Client: The target is a type II bacterial toxin-antitoxin system ParE-like toxin domain-containing protein: MSEPENASYQIVTIPVSRQALKKLPLRIRKHLISAMEILKTDPYQTEELQPPWSGFRSLHSKYQNTQYRIVYEVDKTNSRVIIRYAATRENFYRDLRHLHLKPLVKNETSG

The starting design is an antibody Fv: VH: QVQLQQSGPELVRPGASVKMSCKASGYNFESHKIHWVKQRPGQALEWIGMIYPKPDVDTLNQKFRGKATLNVDKSSNTAYMQLSSLTSEDSAVYYCARSLHFIDYWGQGTTLTVSS VL: DIQMTQSPASLSASVGETVTITCRASENIGNRLTWYQQKQGKSPQLLVYNAKNLNEGVPSRFSGSGSGTQFSLKINSLQPEDFGGYFCQHSYYFPLTFGGGTKLEVK

Structure prediction before any mutation:
Amino acid sequence: MSEPENASYQIVTIPVSRQALKKLPLRIRKHLISAMEILKTDPYQTEELQPPWSGFRSLHSKYQNTQYRIVYEVDKTNSRVIIRYAATRENFYRDLRHLHLKPLVKNETSG
Amino acid sequence: QVQLQQSGPELVRPGASVKMSCKASGYNFESHKIHWVKQRPGQALEWIGMIYPKPDVDTLNQKFRGKATLNVDKSSNTAYMQLSSLTSEDSAVYYCARSLHFIDYWGQGTTLTVSS
Amino acid sequence: DIQMTQSPASLSASVGETVTITCRASENIGNRLTWYQQKQGKSPQLLVYNAKNLNEGVPSRFSGSGSGTQFSLKINSLQPEDFGGYFCQHSYYFPLTFGGGTKLEVK
Repeated sequence: MSEPENASYQIVTIPVSRQALKKLPLRIRKHLISAMEILKTDPYQTEELQPPWSGFRSLHSKYQNTQYRIVYEVDKTNSRVIIRYAATRENFYRDLRHLHLKPLVKNETSG
Repeated sequence: QVQLQQSGPELVRPGASVKMSCKASGYNFESHKIHWVKQRPGQALEWIGMIYPKPDVDTLNQKFRGKATLNVDKSSNTAYMQLSSLTSEDSAVYYCARSLHFIDYWGQGTTLTVSS
Repeated sequence: DIQMTQSPASLSASVGETVTITCRASENIGNRLTWYQQKQGKSPQLLVYNAKNLNEGVPSRFSGSGSGTQFSLKINSLQPEDFGGYFCQHSYYFPLTFGGGTKLEVK
């Protein structure tokens, strides 16, 4: 069975994450979109969230002394990174609780 | 030739903070990640975290959240790690290391001693 | 987190002998395993990357093998400079974790 070594992942957004990004000032949105490019090659080299958000990962990026978080899932089967939300560090967990975030990607068998 | 030159040994009291440096040379600093690793005698090495110098993205091991803070200064090709609220459990040798896809070069280490 | 189980923890051997050190990953990491040598009081040095590729300058008496969850480092015809510490590390996803290490001592 082949291993996903030099895979390149497609970055995709959903309506909720697109809206969250649109609410950010243009300069910050551009910075976060640039930071997301890392996920095309290194989607597992980020923090995995703790329960109740198991299966989600968080990309941490700074812009002008403000910390931002981008939560996403890795769809290994389809080589996609699904951006689920973006917010400042201060608002991140509060916003995640309000979203009632549920995985869109089915759990994969360890292989 | 690749070089990661770390700051000198530190002797500090419990409760203090310390900031260590890792100056990179011999390669494009922005092309590689910088990792920090803790080594105590008789224990397995512990990965503290990693930082991309550009676009300033970092990830910490959950064990070190609130303990370690990672930063870079691209103008001086230097990575920094700050450790806060020090206890004797923080006494260790701390390494910086670079990676593209795997760690391929390590700094010489910084010894931290936390004693009363 | 991926657990790396390295064995043996300690190994005694004579110059000229062949030894094998193993690492087991708690889940499939493909070939994302590195081996390091660390002499007493020194920083680690890369020996093998991607499970089986020798780093530049590493003598051919070293070889890495394995994939998935089972990995080995073999040292043929031990030389005096080969005694010291060895450990594996995976680079599959965060957090990165290390094997517990193997101390290779002269018999």

How does it sit?

Consultant: Every structure and binding outcome here comes from computation, not measurement. Numbering runs sequentially along each chain.

In CDR-H2, VH Y52, P55 and V57 gather around target I38 on a helix, while VH D58 pairs backbones with target H60 on a strand. VH K33, D56 and R65 form salt bridges with target D42, K62 and E47, respectively. VL Y93 and F94 rest against target loop residues Y44 and Q45.

Client: What does the first trial, VL N31->E, do?

Consultant: It is predicted to be neutral, so the starting design remains the parent, the best so far. Neither the amide nor the acid makes a lasting target contact from this CDR-L1 position.

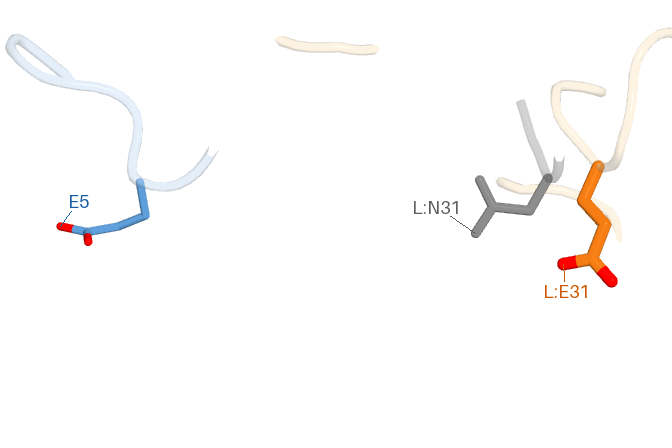
VL N31->E with target E5, showing the old side chain in gray, the new in orange and target residues in blue. Here and below, any dashes link polar atoms that lie close in one sampled model; the text counts only contacts that most of the models share.

Client: And VH P55->G together with VH H101->R?

Consultant: Predicted binding is improved, and this becomes the parent. VH P55 lay against target A35 and I38; glycine instead hydrogen-bonds through its backbone to target H31 and S61. In CDR-H3, where histidine had no stable partner, VH R101 touches target N6 and T41 and hydrogen-bonds to the backbones of A7 and T41.

The pose shifts, bringing VL R32 into a salt bridge with target D42, while VH D56 loses its bridge to target K62. A freer backbone, arginine's reach or both could be responsible.

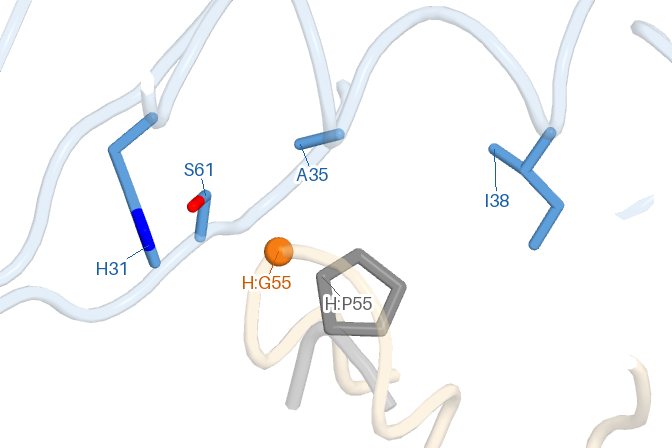
VH P55->G with target H31, A35, I38 and S61.

Client: What about VH D56->L?

Consultant: Predicted binding is unchanged, and the parent stays. Leucine keeps aspartate's packing and backbone hydrogen bond with target K62 and adds contact with target H31. A main-chain bond needs no particular side chain, which may explain the tolerance.

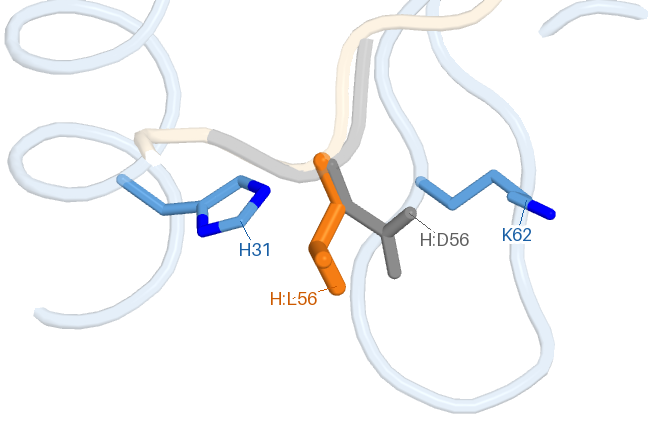
VH D56->L with target H31 and K62.

Client: How does VH Y105->I fare?

Consultant: The modelled interaction stays about as strong, so the change is dropped. This CDR-H3 tyrosine only grazes target M1, and isoleucine has no persistent contact, so there seems little to lose.

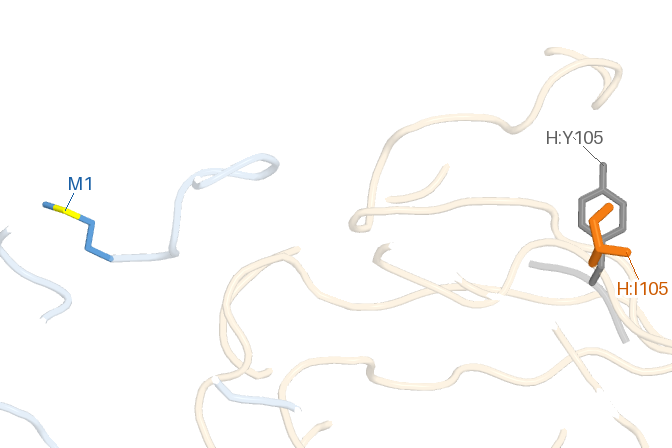
VH Y105->I with target M1.

Client: What happens with VH V57->T plus VL Y49->F?

Consultant: The pair is predicted to be neutral and is not kept. Threonine, similar in shape to valine, retains contact with target A35 and L59 and adds H60 and S61. Framework position VL 49 engages nothing either way. VH D56 and D58 gain salt bridges to target K62, while VH R101 loses some contacts and VL R32 its bridge, so gains and losses may cancel.

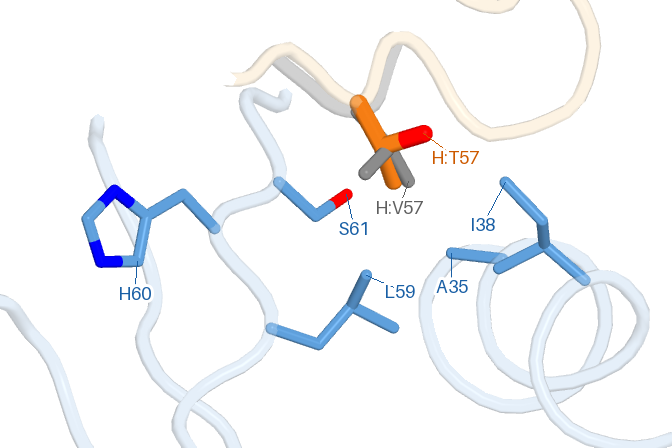
VH V57->T with target A35, I38, L59, H60 and S61.

Client: And VH K33->Y?

Consultant: Predicted binding is greatly reduced, so lysine stays. From CDR-H1 it lies against target I38 and hydrogen-bonds to target Q45. With tyrosine, the complex has no reliable predicted arrangement. A rigid ring probably fits poorly where a flexible, positive side chain sits near target D42.

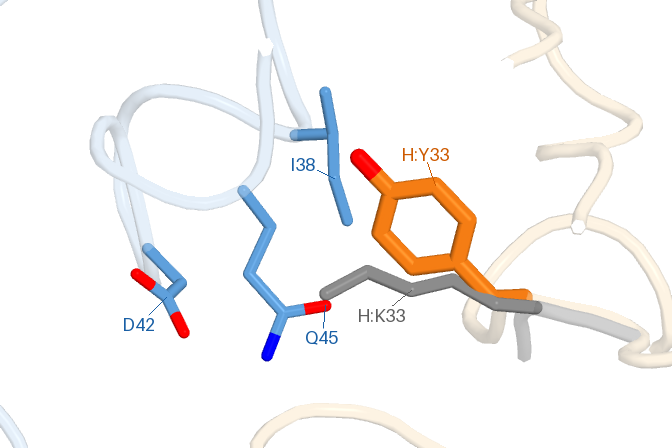
VH K33->Y with target I38, D42 and Q45.

Client: What does VH V57->Y do?

Consultant: It is predicted to be strongly deleterious and is discarded. Valine nestles against target A35 and L59, between helix and strand, whereas the tyrosine variant cannot be placed with confidence. That space is probably too small for the ring.

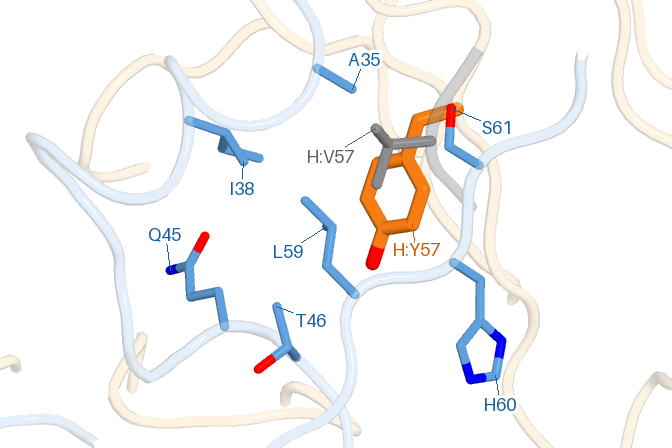
VH V57->Y with target residues including A35, I38, L59 and S61.

Client: How about VL Y49->L?

Consultant: Affinity is expected to hold level, and the parent stands. Neither tyrosine nor leucine settles against the target from this framework site.

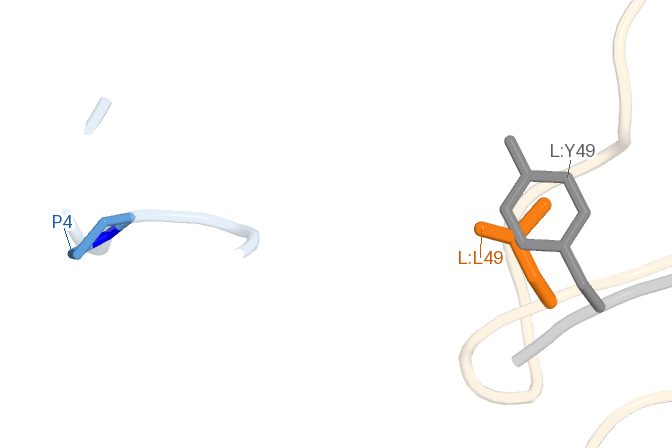
VL Y49->L with target P4.

Client: And the trial with VH D56->N?

Consultant: It is predicted to be neutral, so aspartate remains. Asparagine preserves both the packing and the backbone bond with target K62, suggesting that this parent does not need the negative charge.

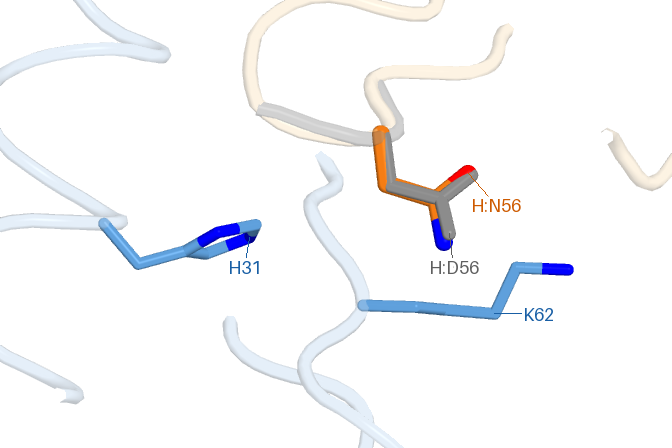
VH D56->N with target H31 and K62.

Client: What if VH D56->N comes with VH T59->Y?

Consultant: Predicted binding is again unchanged, and neither is carried forward. VH N56 holds target K62 as before. In CDR-H2, VH T59 has no regular partner in this parent, while tyrosine reaches target T46. Framework VH L70 loses its backbone hydrogen bond to target K62, perhaps offsetting that gain.

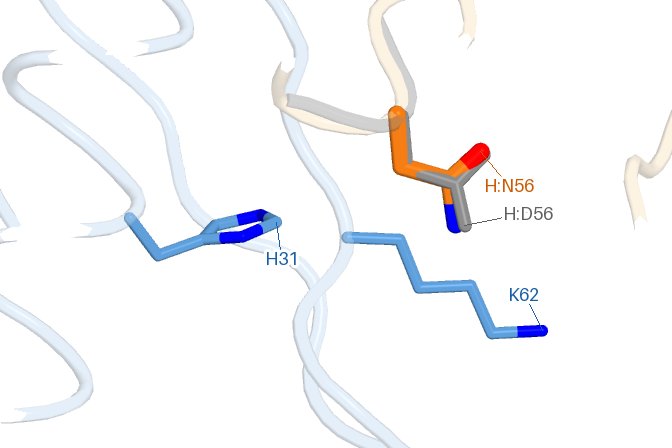
VH D56->N with target H31 and K62.

Client: And VH T59->I alone?

Consultant: The modelled interaction gets weaker, so threonine stays. Isoleucine gains contact with target Q45 and T46, but the pose moves and hydrogen bonds disappear: VH K33 to target Q45, VH D58 to target H60, and VH R101 to target A7. Since tyrosine is tolerated, size alone is an unlikely cause. Isoleucine's branched, nonpolar shape may pack only by displacing the binder.

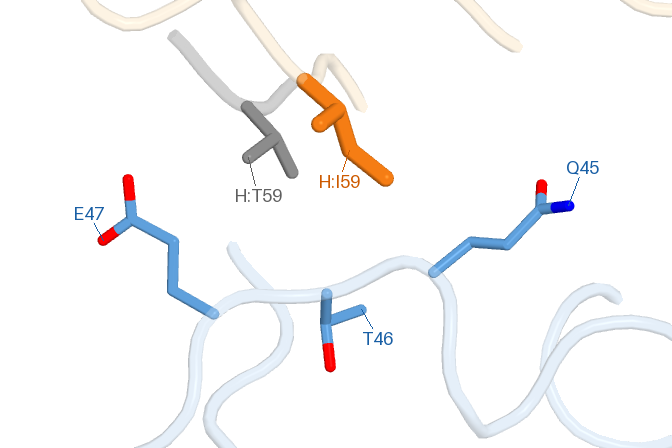
VH T59->I with target Q45, T46 and E47.

Client: What comes of VH G55->S with VH D56->K?

Consultant: Together they are expected to reduce affinity sharply, and both are dropped. The parent's backbone here bonds to target H31, S61 and K62, but the variant finds no dependable placement. Since leucine and asparagine are tolerated at VH 56, repulsion between the new lysine and target K62 is plausible. Serine may also contribute, as neither change is isolated.

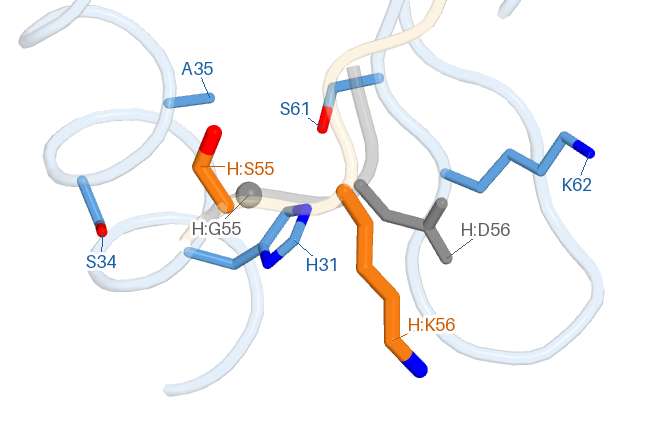
VH G55->S and VH D56->K with target H31, S34, A35, S61 and K62.

Client: And VH G55->F?

Consultant: Predicted binding is greatly improved, making this the parent. Phenylalanine keeps glycine's backbone hydrogen bonds to target H31 and S61 and lays its ring along the target helix at S34, A35, E37 and I38. VH V57 trades target A35 for I38 and S61, while VH K33 leaves I38 and VH L70 loses its bond to target K62. The likely benefit is covering helix surface that glycine cannot reach while retaining this position's backbone bonds.

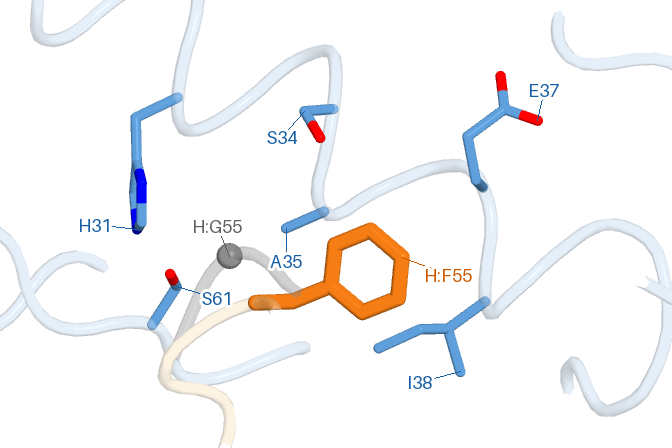
VH G55->F with target H31, S34, A35, E37, I38 and S61.

Client: How does VH V57->I fare?

Consultant: It is predicted to be deleterious, so valine is retained. Both touch target I38 and L59, but isoleucine gains A35 and loses S61. Given the threonine and tyrosine results, even one extra carbon may crowd this site.

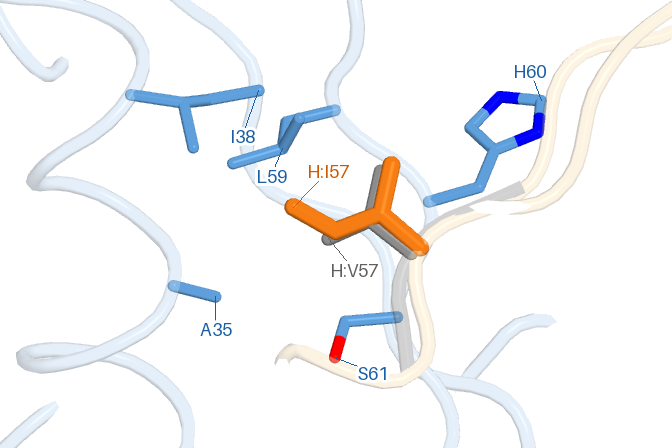
VH V57->I with target A35, I38, L59, H60 and S61.

Client: What about VL Y93->R?

Consultant: This is expected to enhance affinity and becomes the parent. In CDR-L3, arginine rests against target Y44, as tyrosine did, but also sits near the like-charged target R57. Arginine can pack well against aromatic rings, and nearby target E48 might ease the repulsion, but the contacts do not clearly explain the gain.

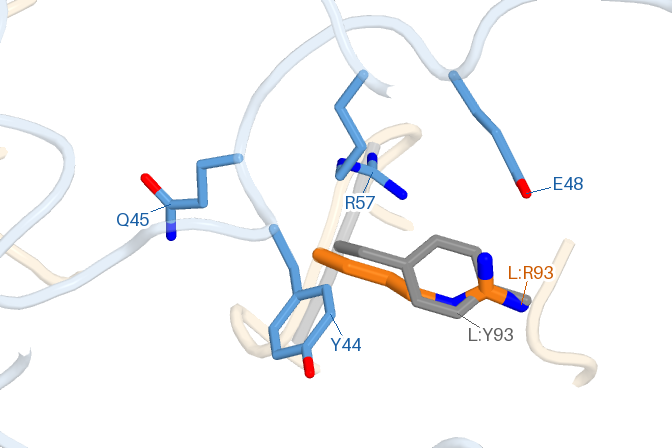
VL Y93->R with target Y44, Q45, E48 and R57.

Client: And VH K33->R?

Consultant: Predicted binding is unchanged, so lysine stays. Its hydrogen bond to target Q45 gives way to glancing contacts with target I38, D42 and Q45, while VL R93 gains a salt bridge to target E48, possibly compensating. Unlike tyrosine, arginine preserves charge and flexibility.

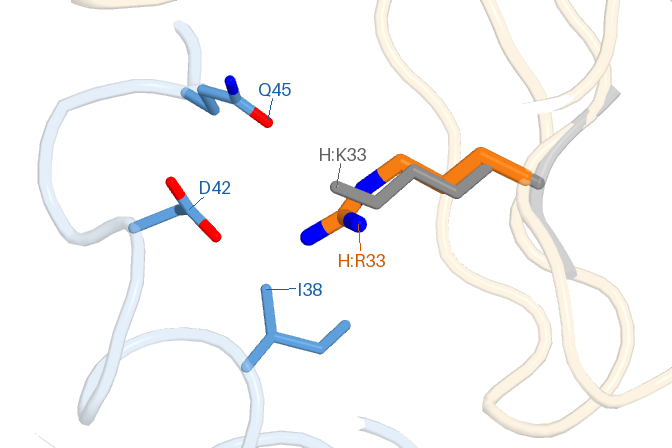
VH K33->R with target I38, D42 and Q45.

Client: Which design is best overall?

Consultant: The one carrying VH P55->F, VH H101->R and VL Y93->R relative to the start. Its interface is confidently modelled, and predicted binding is greatly improved.

Its sequence is: VH: QVQLQQSGPELVRPGASVKMSCKASGYNFESHKIHWVKQRPGQALEWIGMIYPKFDVDTLNQKFRGKATLNVDKSSNTAYMQLSSLTSEDSAVYYCARSLRFIDYWGQGTTLTVSS VL: DIQMTQSPASLSASVGETVTITCRASENIGNRLTWYQQKQGKSPQLLVYNAKNLNEGVPSRFSGSGSGTQFSLKINSLQPEDFGGYFCQHSYRFPLTFGGGTKLEVK

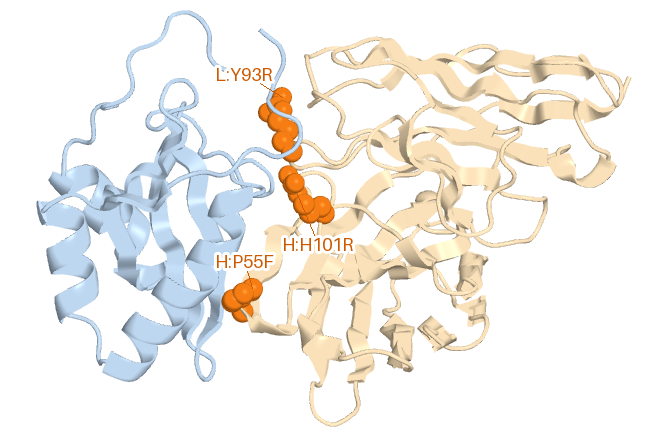
The whole final complex, with the target pale blue, the binder pale orange and side chains that differ from the start as orange spheres.

Client: What does this target want from a binder?

Consultant: The predictions favor a CDR-H2 that covers the target helix around I38 while VH D56 and D58 pair backbones with target K62 and H60. Phenylalanine at VH 55 gives the clearest predicted gain. VH 57 suits a valine-sized side chain, while VH 56 accepts aspartate, asparagine or leucine.

Along the target loop, they favor a flexible, positive residue at VH 33 and arginine at VL 93, with VL Y92 and F94 covering target Y44 to T46. VH R101 and VL R32 both form salt bridges to target D42, although neither contribution is isolated.

They argue against tyrosine at VH 33, side chains larger than valine at VH 57, isoleucine at VH 59, and serine at VH 55 combined with lysine at VH 56. Changes that remain out of contact, as at VL 31, VL 49 and VH 105, bring no predicted benefit.